The target was a sigma-70 factor of DNA-directed RNA polymerase from Bacteroidota, one of the proteins that guide bacterial RNA polymerase to promoters. Its site was a largely helical surface with a nonpolar middle and basic side chains on either side.

Target sequence: MDVVLDLQHNEESFIQACVRNEKWAQKKLYEDYYGAMMPLCMRYTNNREDALDVLHEGFIKVFRNISKYKPGTSLNSWIRRIMVNTSIDYYRKMSRRRTEDLDAVFDVSSSDPDALSEMSAQEIIDALQLLTPAYRTVFNLYVIEGYPHKEIAKILNITESTSRSNLVKARTKLKNILLAKSKIYGE

Starting design, a 66-residue minibinder: MEKLLKELEEAVEENGRLSQKDIKKILKDASNEEAKEVFNKAIEKMDDDEKIDAIASMIFFLKERQ

The two are predicted to dock like this:
């Protein structure tokens, strides 16, 4: 009990510093969550530059709305939801503008053992970025975020049937990409 | 680790899949190496579609843990 209350008090102090726009607190929040949120934004976008734009837009919303966060719950989950929602907004904007081909894939070179773990995540991100925005967005929302198809249909303004079909197509493409890489490397 | 694996195998038997809560529990209770080993054993008998979903979720939750 006492430990939980102490953690809530310390979190409240940090949150209030963010509310007051204290630069050390904003910098710490950005730095603490960048590593988790950047890969998330990359999963919803066509390239790293767009992911960075979404990430920074999301952090602007975090700082504007941080006073609404309820201490004692999960700050990570609260920030993550803002990032997911910002990524969905980006998807909606892209759907109206039709500005880029799926072939425009941002490639990230790797040079060390830490990259093996990042390369696995990056391999899936790269594969997702090869899909149509519709297929990858349904995959992200269903598989990673856990939304049922009924809710995805509402979020994306599509039918439940289309949501299910897009998931099947996304899984098929990812399976083919991942199996191809495994066979090439394992040979 | 044996207790966690048994719980996950029971979940797969009952539901045909691992839920996101199951995957997050692996990451909470185990090191990255132990988590990967337990996860791989738990998904062995799942169908391909459920495996792809589980693998993607695990990889991204691992990445977010950093």
């Amino acid at each position: 009990m006492d430990v939980v209350l102490d953690l809530q008090h310390n979190e409240e102090s940090f949150i209030q510093a963010c509310v007051r726009n204290e630069k050390w607190a904003q910098k710490k929040l950005y730095e603490d969550y960048y590593g988790a949120m950047m890969p998330l934004c990359m999963r919803y976008t066509n390239n790293r530059e767009d992911a960075l734009d979404v990430l920074h837009e999301g952090f602007i919303k975090v700082f504007r709305n941080i006073s609404k966060y309820k201490p004692g719950t999960s700050l990570n989950s609260w920030i993550r939801r803002i990032m997911v929602n910002t990524s969905i907004d980006y998807y909606r904007k892209m759907s109206r503008r039709r500005t880029e081909d799926l072939d425009a894939v941002f490639d990230v070179s790797s040079s060390d053992p830490d990259a093996l773990s990042e390369m696995s995540a990056q391999e899936i991100i790269d594969a997702l970025q090869l899909l149509t925005p519709a297929y990858r967005t349904v995959f992200n929302l269903y598989v990673i975020e856990g939304y049922p198809h009924k809710e995805i249909a509402k979020i994306l303004n599509i039918t439940e049937s289309t949501s299910r079909s897009n998931l099947v197509k996304a899984r098929t493409k990812l399976k083919n990409i991942l199996l191809a890489k495994s066979k090439i490397y394992g040979e | 680790m044996e207790k966690l694996l048994k719980e996950l195998e029971e979940a797969v038997e009952e539901n045909g899949r691992l839920s996101q809560k199951d995957i997050k529990k692996i990451l909470k209770d185990a090191s990255n190496e132990e988590a990967k080993e337990v996860f791989n054993k738990a998904i062995e008998k799942m169908d391909d579609d459920e495996k792809i979903d589980a693998i993607a979720s695990m990889i991204f939750f691992l990445k977010e843990r950093q």

The binder's helix 4 initially lay across the target's Ile124, Phe139 and Val143, with acidic residues reaching Arg171 and Lys175 at one end and Arg43 and Arg80 at the other. All structures and binding outcomes here came from modelling, not measurement. Each candidate was built on and compared with the working design, the best up to that point.

## Candidate 1: D53N and E64W

D53N and E64W, both in helix 4, were together predicted to diminish binding greatly. The binder's Asp53 had formed a salt bridge with the target's Arg171, and Glu64 with Arg43 and Arg80. Losing both negative charges was a plausible cause, but the new complex was too uncertain to interpret, and neither substitution was kept.

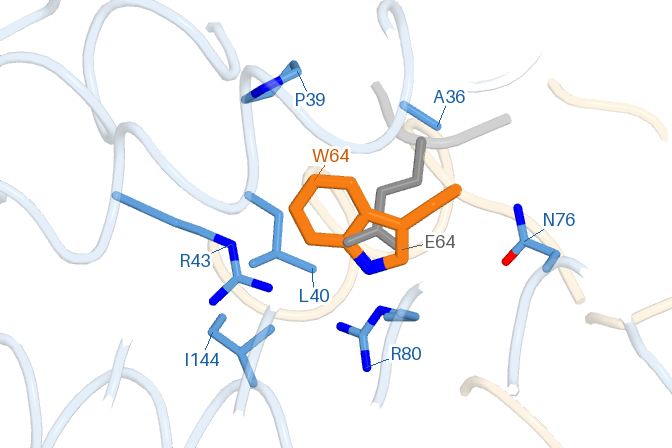
E64W, with the old side chain in gray, the new in orange and target residues, including Arg43 and Arg80, in blue. The close-ups each come from a single predicted structure, whose polar contacts are dashed; the description keeps to bonds found in a majority of the models.

## Candidate 2: A56I

With A56I in helix 4, the design was far more likely to bind, by the model. Alanine had touched only the target's Phe139, whereas isoleucine also reached Ile124, probably filling spare nonpolar space. The binder shifted, bringing its Arg17 against the target's Tyr142 and separating its Asp48 from Lys175. This became the working design.

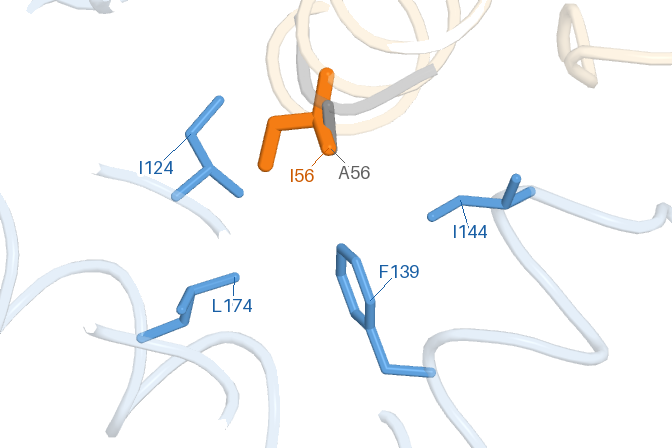
A56I with the target's Ile124, Phe139, Ile144 and Leu174.

## Candidate 3: Q20W

The helix 2 substitution Q20W was predicted to bind much worse. Glutamine had hydrogen-bonded to the target's Arg80 and met Ile144 through both packing and a backbone hydrogen bond. Tryptophan only grazed Val143, and the binder's Arg17 left Tyr142. The bulky ring seemed ill-suited to this close, polar contact, so Gln20 stayed.

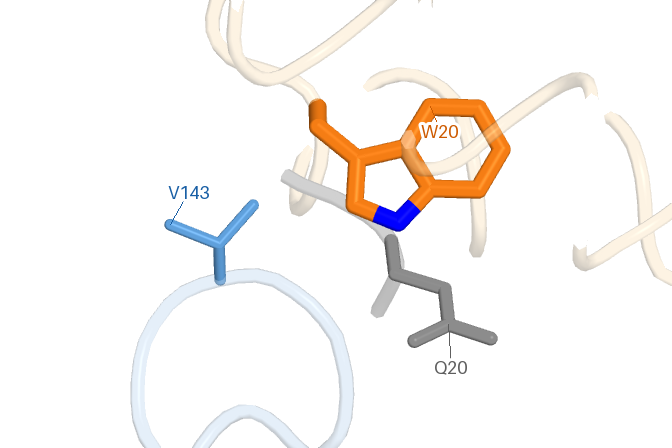
Q20W near the target's Val143, with the old binder superimposed on the new pose.

## Candidate 4: D49N and I52L

Combining D49N and I52L in helix 4 left the design less likely to bind, by the model. At binder position 49, a salt bridge to the target's Lys175 became a hydrogen bond. Ile52 had rested against the target's Pro113, Leu116 and Lys175, while leucine just brushed Arg171 and Lys175. Looser packing or the lost charge could have been responsible, and both substitutions were dropped.

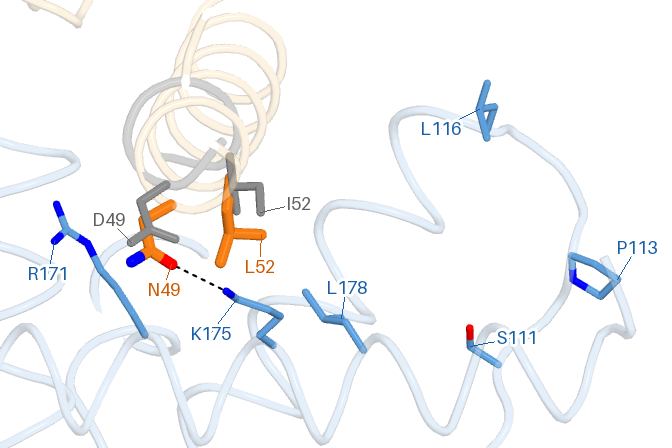
I52L and D49N with the target's Pro113, Leu116, Arg171 and Lys175.

## Candidate 5: F60H and K63Q

F60H and K63Q, late in helix 4, were predicted to diminish binding sharply. The binder's Phe60 had covered the target's Arg43, Ala121, Ile124, Ile125, Leu128 and Ile144, of which histidine retained only Ile144. Gln63 kept Ala121 but lost Pro39. The binder also moved, breaking its Glu64 salt bridge to Arg43. A polar ring may have suited this oily patch poorly, though it was not tested alone. The pair was discarded.

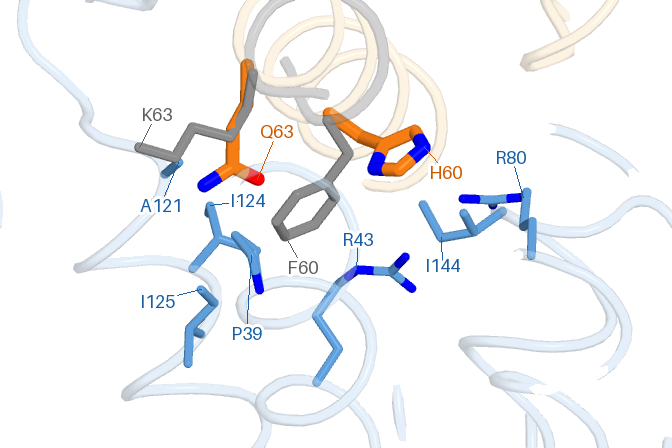
F60H and K63Q with the target's Pro39, Arg43, Ala121, Ile124 and Ile144.

## Candidate 6: I52F

I52F in helix 4 was predicted to boost binding. Phenylalanine gave up isoleucine's contacts with the target's Pro113 and Leu116 and settled among Phe139, Arg171, Leu174, Lys175 and Leu178. The ring probably benefited from reaching nonpolar side chains and the carbon stems of the basic ones. It joined A56I in the working design.

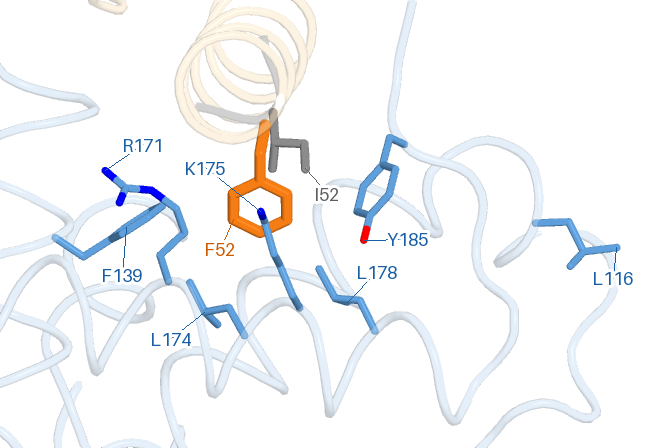
I52F with the target's Phe139, Arg171, Leu174, Lys175 and Leu178.

## Candidate 7: K24R and F60L

The design carrying K24R in helix 2 and F60L in helix 4 was predicted to bind better. Lys24 had hardly touched the target, but arginine formed a salt bridge with its Glu145 and lay against Arg80 despite their like charges. The binder's Leu60 held Arg43, Ala121 and Ile124 while releasing Ile125 and Ile144. Hydrogen bonds also appeared from the binder's Arg17, Gln20 and Lys21 to the target's Tyr142, Val143 and Ile144, respectively, although Gln20 lost its bond to Ile144. Neither substitution could be credited alone, and both were carried forward.

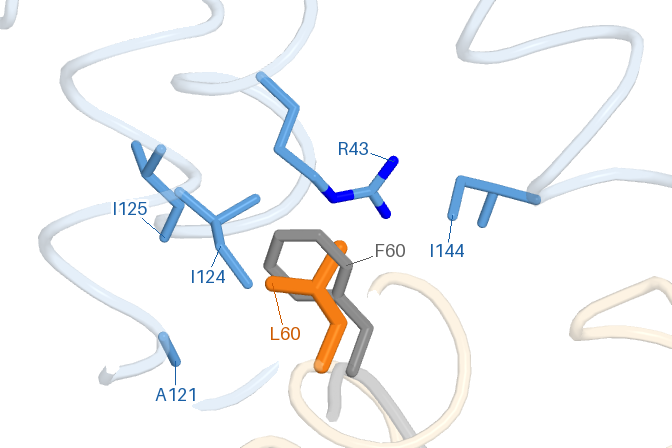
F60L with the target's Arg43, Ala121, Ile124, Ile125 and Ile144.

## Candidate 8: D48G and D49N

Predicted binding was essentially unchanged by D48G and D49N in helix 4. Asp48 had no stable partner, and glycine only skimmed the target's Pro113. Asn49 traded salt bridges with the target's Arg171 and Lys175 for a hydrogen bond to Lys175, perhaps offset by a new bridge from the binder's Lys51 to Asp114. Neither was kept, but this tolerance hinted that I52L had caused the loss in candidate 4.

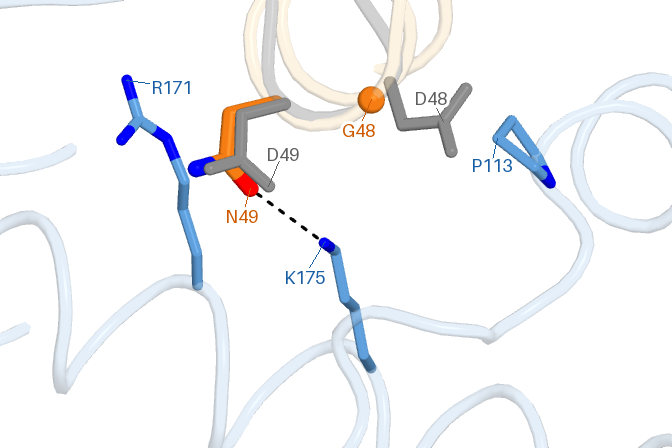
D49N and D48G with the target's Pro113, Arg171 and Lys175.

## Candidate 9: K51D

By the model, K51D in helix 4 made the design far less likely to bind. Neither side chain held a lasting target contact, so local contacts did not explain this, although repulsion from the target's nearby Asp114 was conceivable. Farther off, the binder's Gln20 and Lys21 lost their backbone hydrogen bonds, and Arg24 its salt bridge to Glu145. Lys51 was retained.

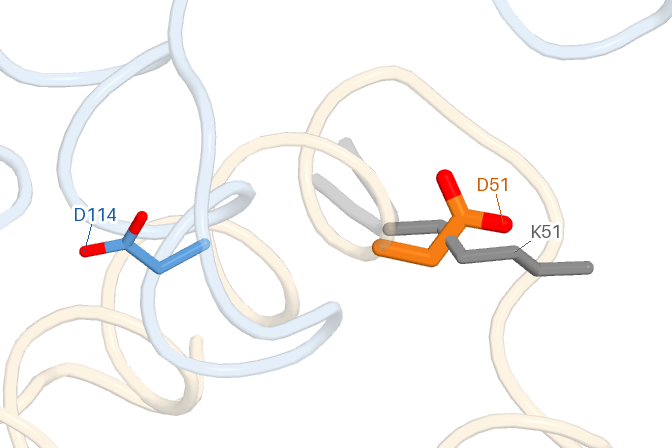
K51D near the target's Asp114.

## Candidate 10: K21R

With K21R in helix 2, the design was predicted to bind about as well as before. Arginine added packing against the target's Glu145 and preserved the hydrogen bond to Ile144. That bond joined backbone atoms, which may explain why the side chain mattered little. The working design kept lysine.

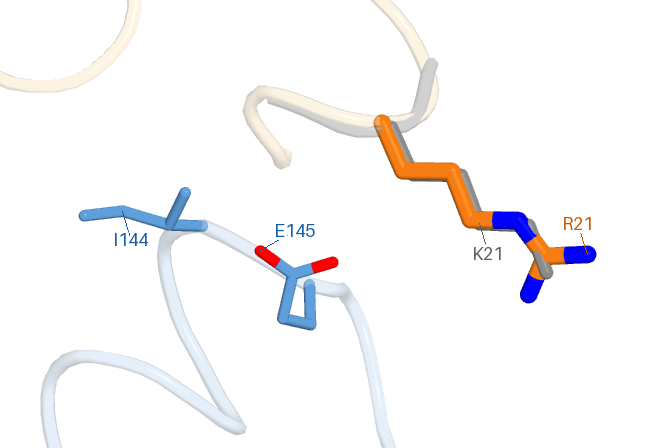
K21R with the target's Ile144 and Glu145.

## Candidate 11: D48R and F52E

D48R and F52E in helix 4 left the design about equally likely to bind, by the model. Glu52 gave up most of the ring's packing but touched the target's Leu116 and formed a salt bridge with Lys175, which the binder's Asp49 no longer bridged. Previously unengaged, position 48 now put a positive charge near that lysine. Charge pairing may have compensated for the lost packing, but the pair was not adopted.

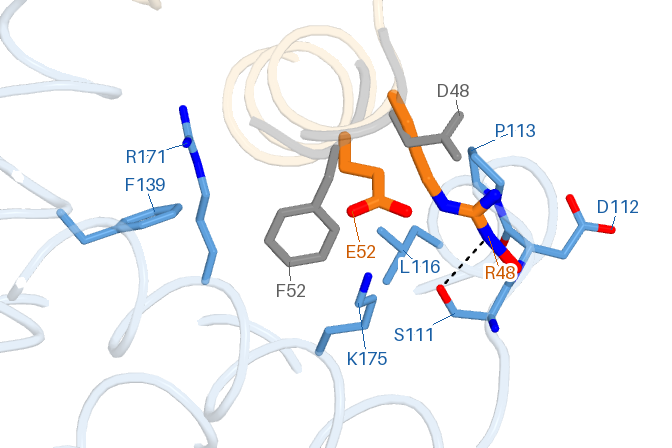
F52E and D48R with the target's Leu116, Phe139, Arg171 and Lys175.

## Candidate 12: I59F

I59F in helix 4 was predicted to diminish binding. Isoleucine had fitted against the target's Met119, Ala121 and Ile124. Phenylalanine lost Ala121 and extended toward Leu116 and Ser117. The wider reach brought no benefit, suggesting that the compact, branched shape fitted better, and Ile59 remained.

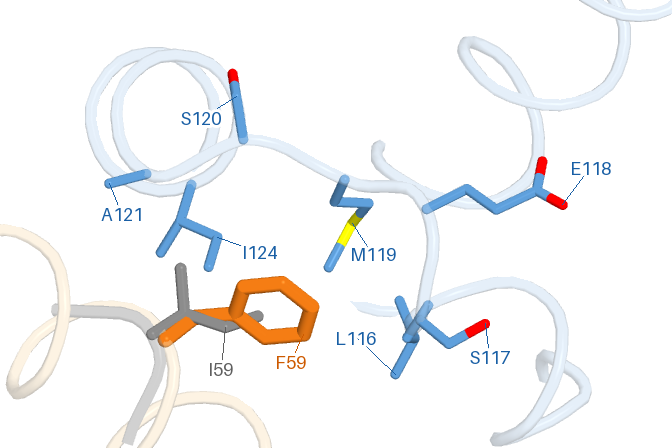
I59F with the target's Leu116, Ser117, Met119, Ala121 and Ile124.

## Candidate 13: F52Y and L60Y

A design with F52Y and L60Y in helix 4 was predicted to bind far worse. Tyr52 hydrogen-bonded to the backbone of the target's Lys175 but lost phenylalanine's contacts with Phe139, Arg171 and Leu178. Tyr60 added Ile125 and Ile144 to leucine's contacts, while hydrogen bonds from the binder's Arg17, Gln20 and Lys21 disappeared. Accommodating hydroxyl-bearing rings may have disturbed the fit, though either could have been the cause. Both were set aside.

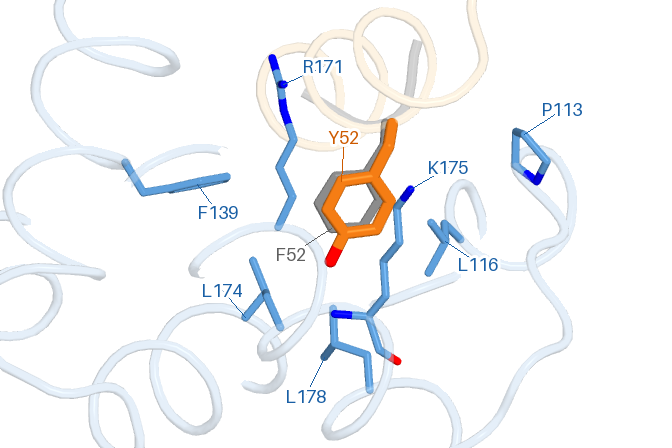
F52Y with the target's Phe139, Arg171, Leu174, Lys175 and Leu178.

## Candidate 14: K63R

K63R, near the end of helix 4, had no clear effect on predicted binding. Both long, basic side chains lay against the target's Ala121 and appeared interchangeable there. The working design stayed as it was.

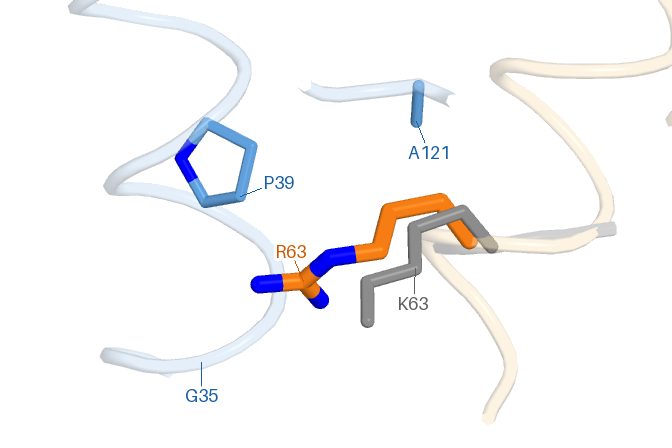
K63R with the target's Gly35, Pro39 and Ala121.

## Candidate 15: R17H

R17H, in the loop before helix 2, was predicted to bind much the same. Arginine had hydrogen-bonded to the target's Tyr142, Gly146 and Tyr147, whereas histidine merely leaned on Tyr142. The contacts did not explain why losing those bonds cost so little. Arg17 was kept.

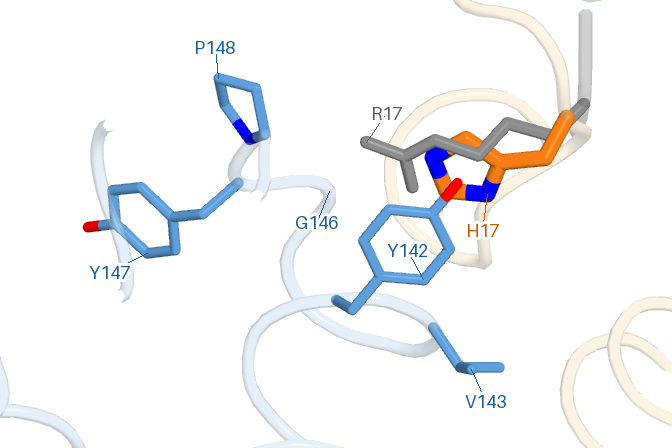
R17H with the target's Tyr142, Gly146 and Tyr147.

## What the predictions favored

Candidate 7 was the best overall, carrying K24R, I52F, A56I and F60L. It had a confidently modelled interface and was predicted to bind far better than the starting design.

Final sequence: MEKLLKELEEAVEENGRLSQKDIRKILKDASNEEAKEVFNKAIEKMDDDEKFDAIISMILFLKERQ

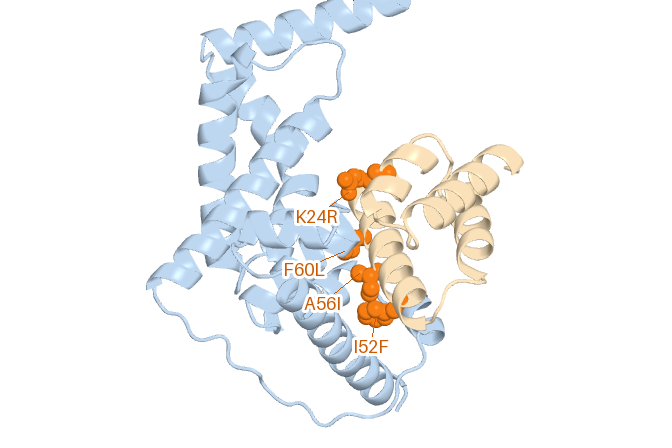
The final complex, with the target in pale blue, the binder in pale orange and the substituted side chains as orange spheres.

The predictions favored a nonpolar face on helix 4: isoleucine at 56 against the target's Ile124 and Phe139, isoleucine at 59, and leucine or phenylalanine at 60. Position 52 favored phenylalanine beside the target's Leu174 and Leu178, although glutamate was tolerated alongside D48R.

Around that face, the favored design had Asp53 and Glu64 paired with target arginines, and Gln20 and Arg24 engaging the target's Val143 to Glu145 stretch. Binder positions 17, 21, 48, 49 and 63 tolerated some change.

The predictions argued against tryptophan at 20, aspartate at 51 and phenylalanine at 59. From paired substitutions only, they also cautioned against leucine or tyrosine at 52, histidine or tyrosine at 60, and removing the negative charges at 53 and 64 together.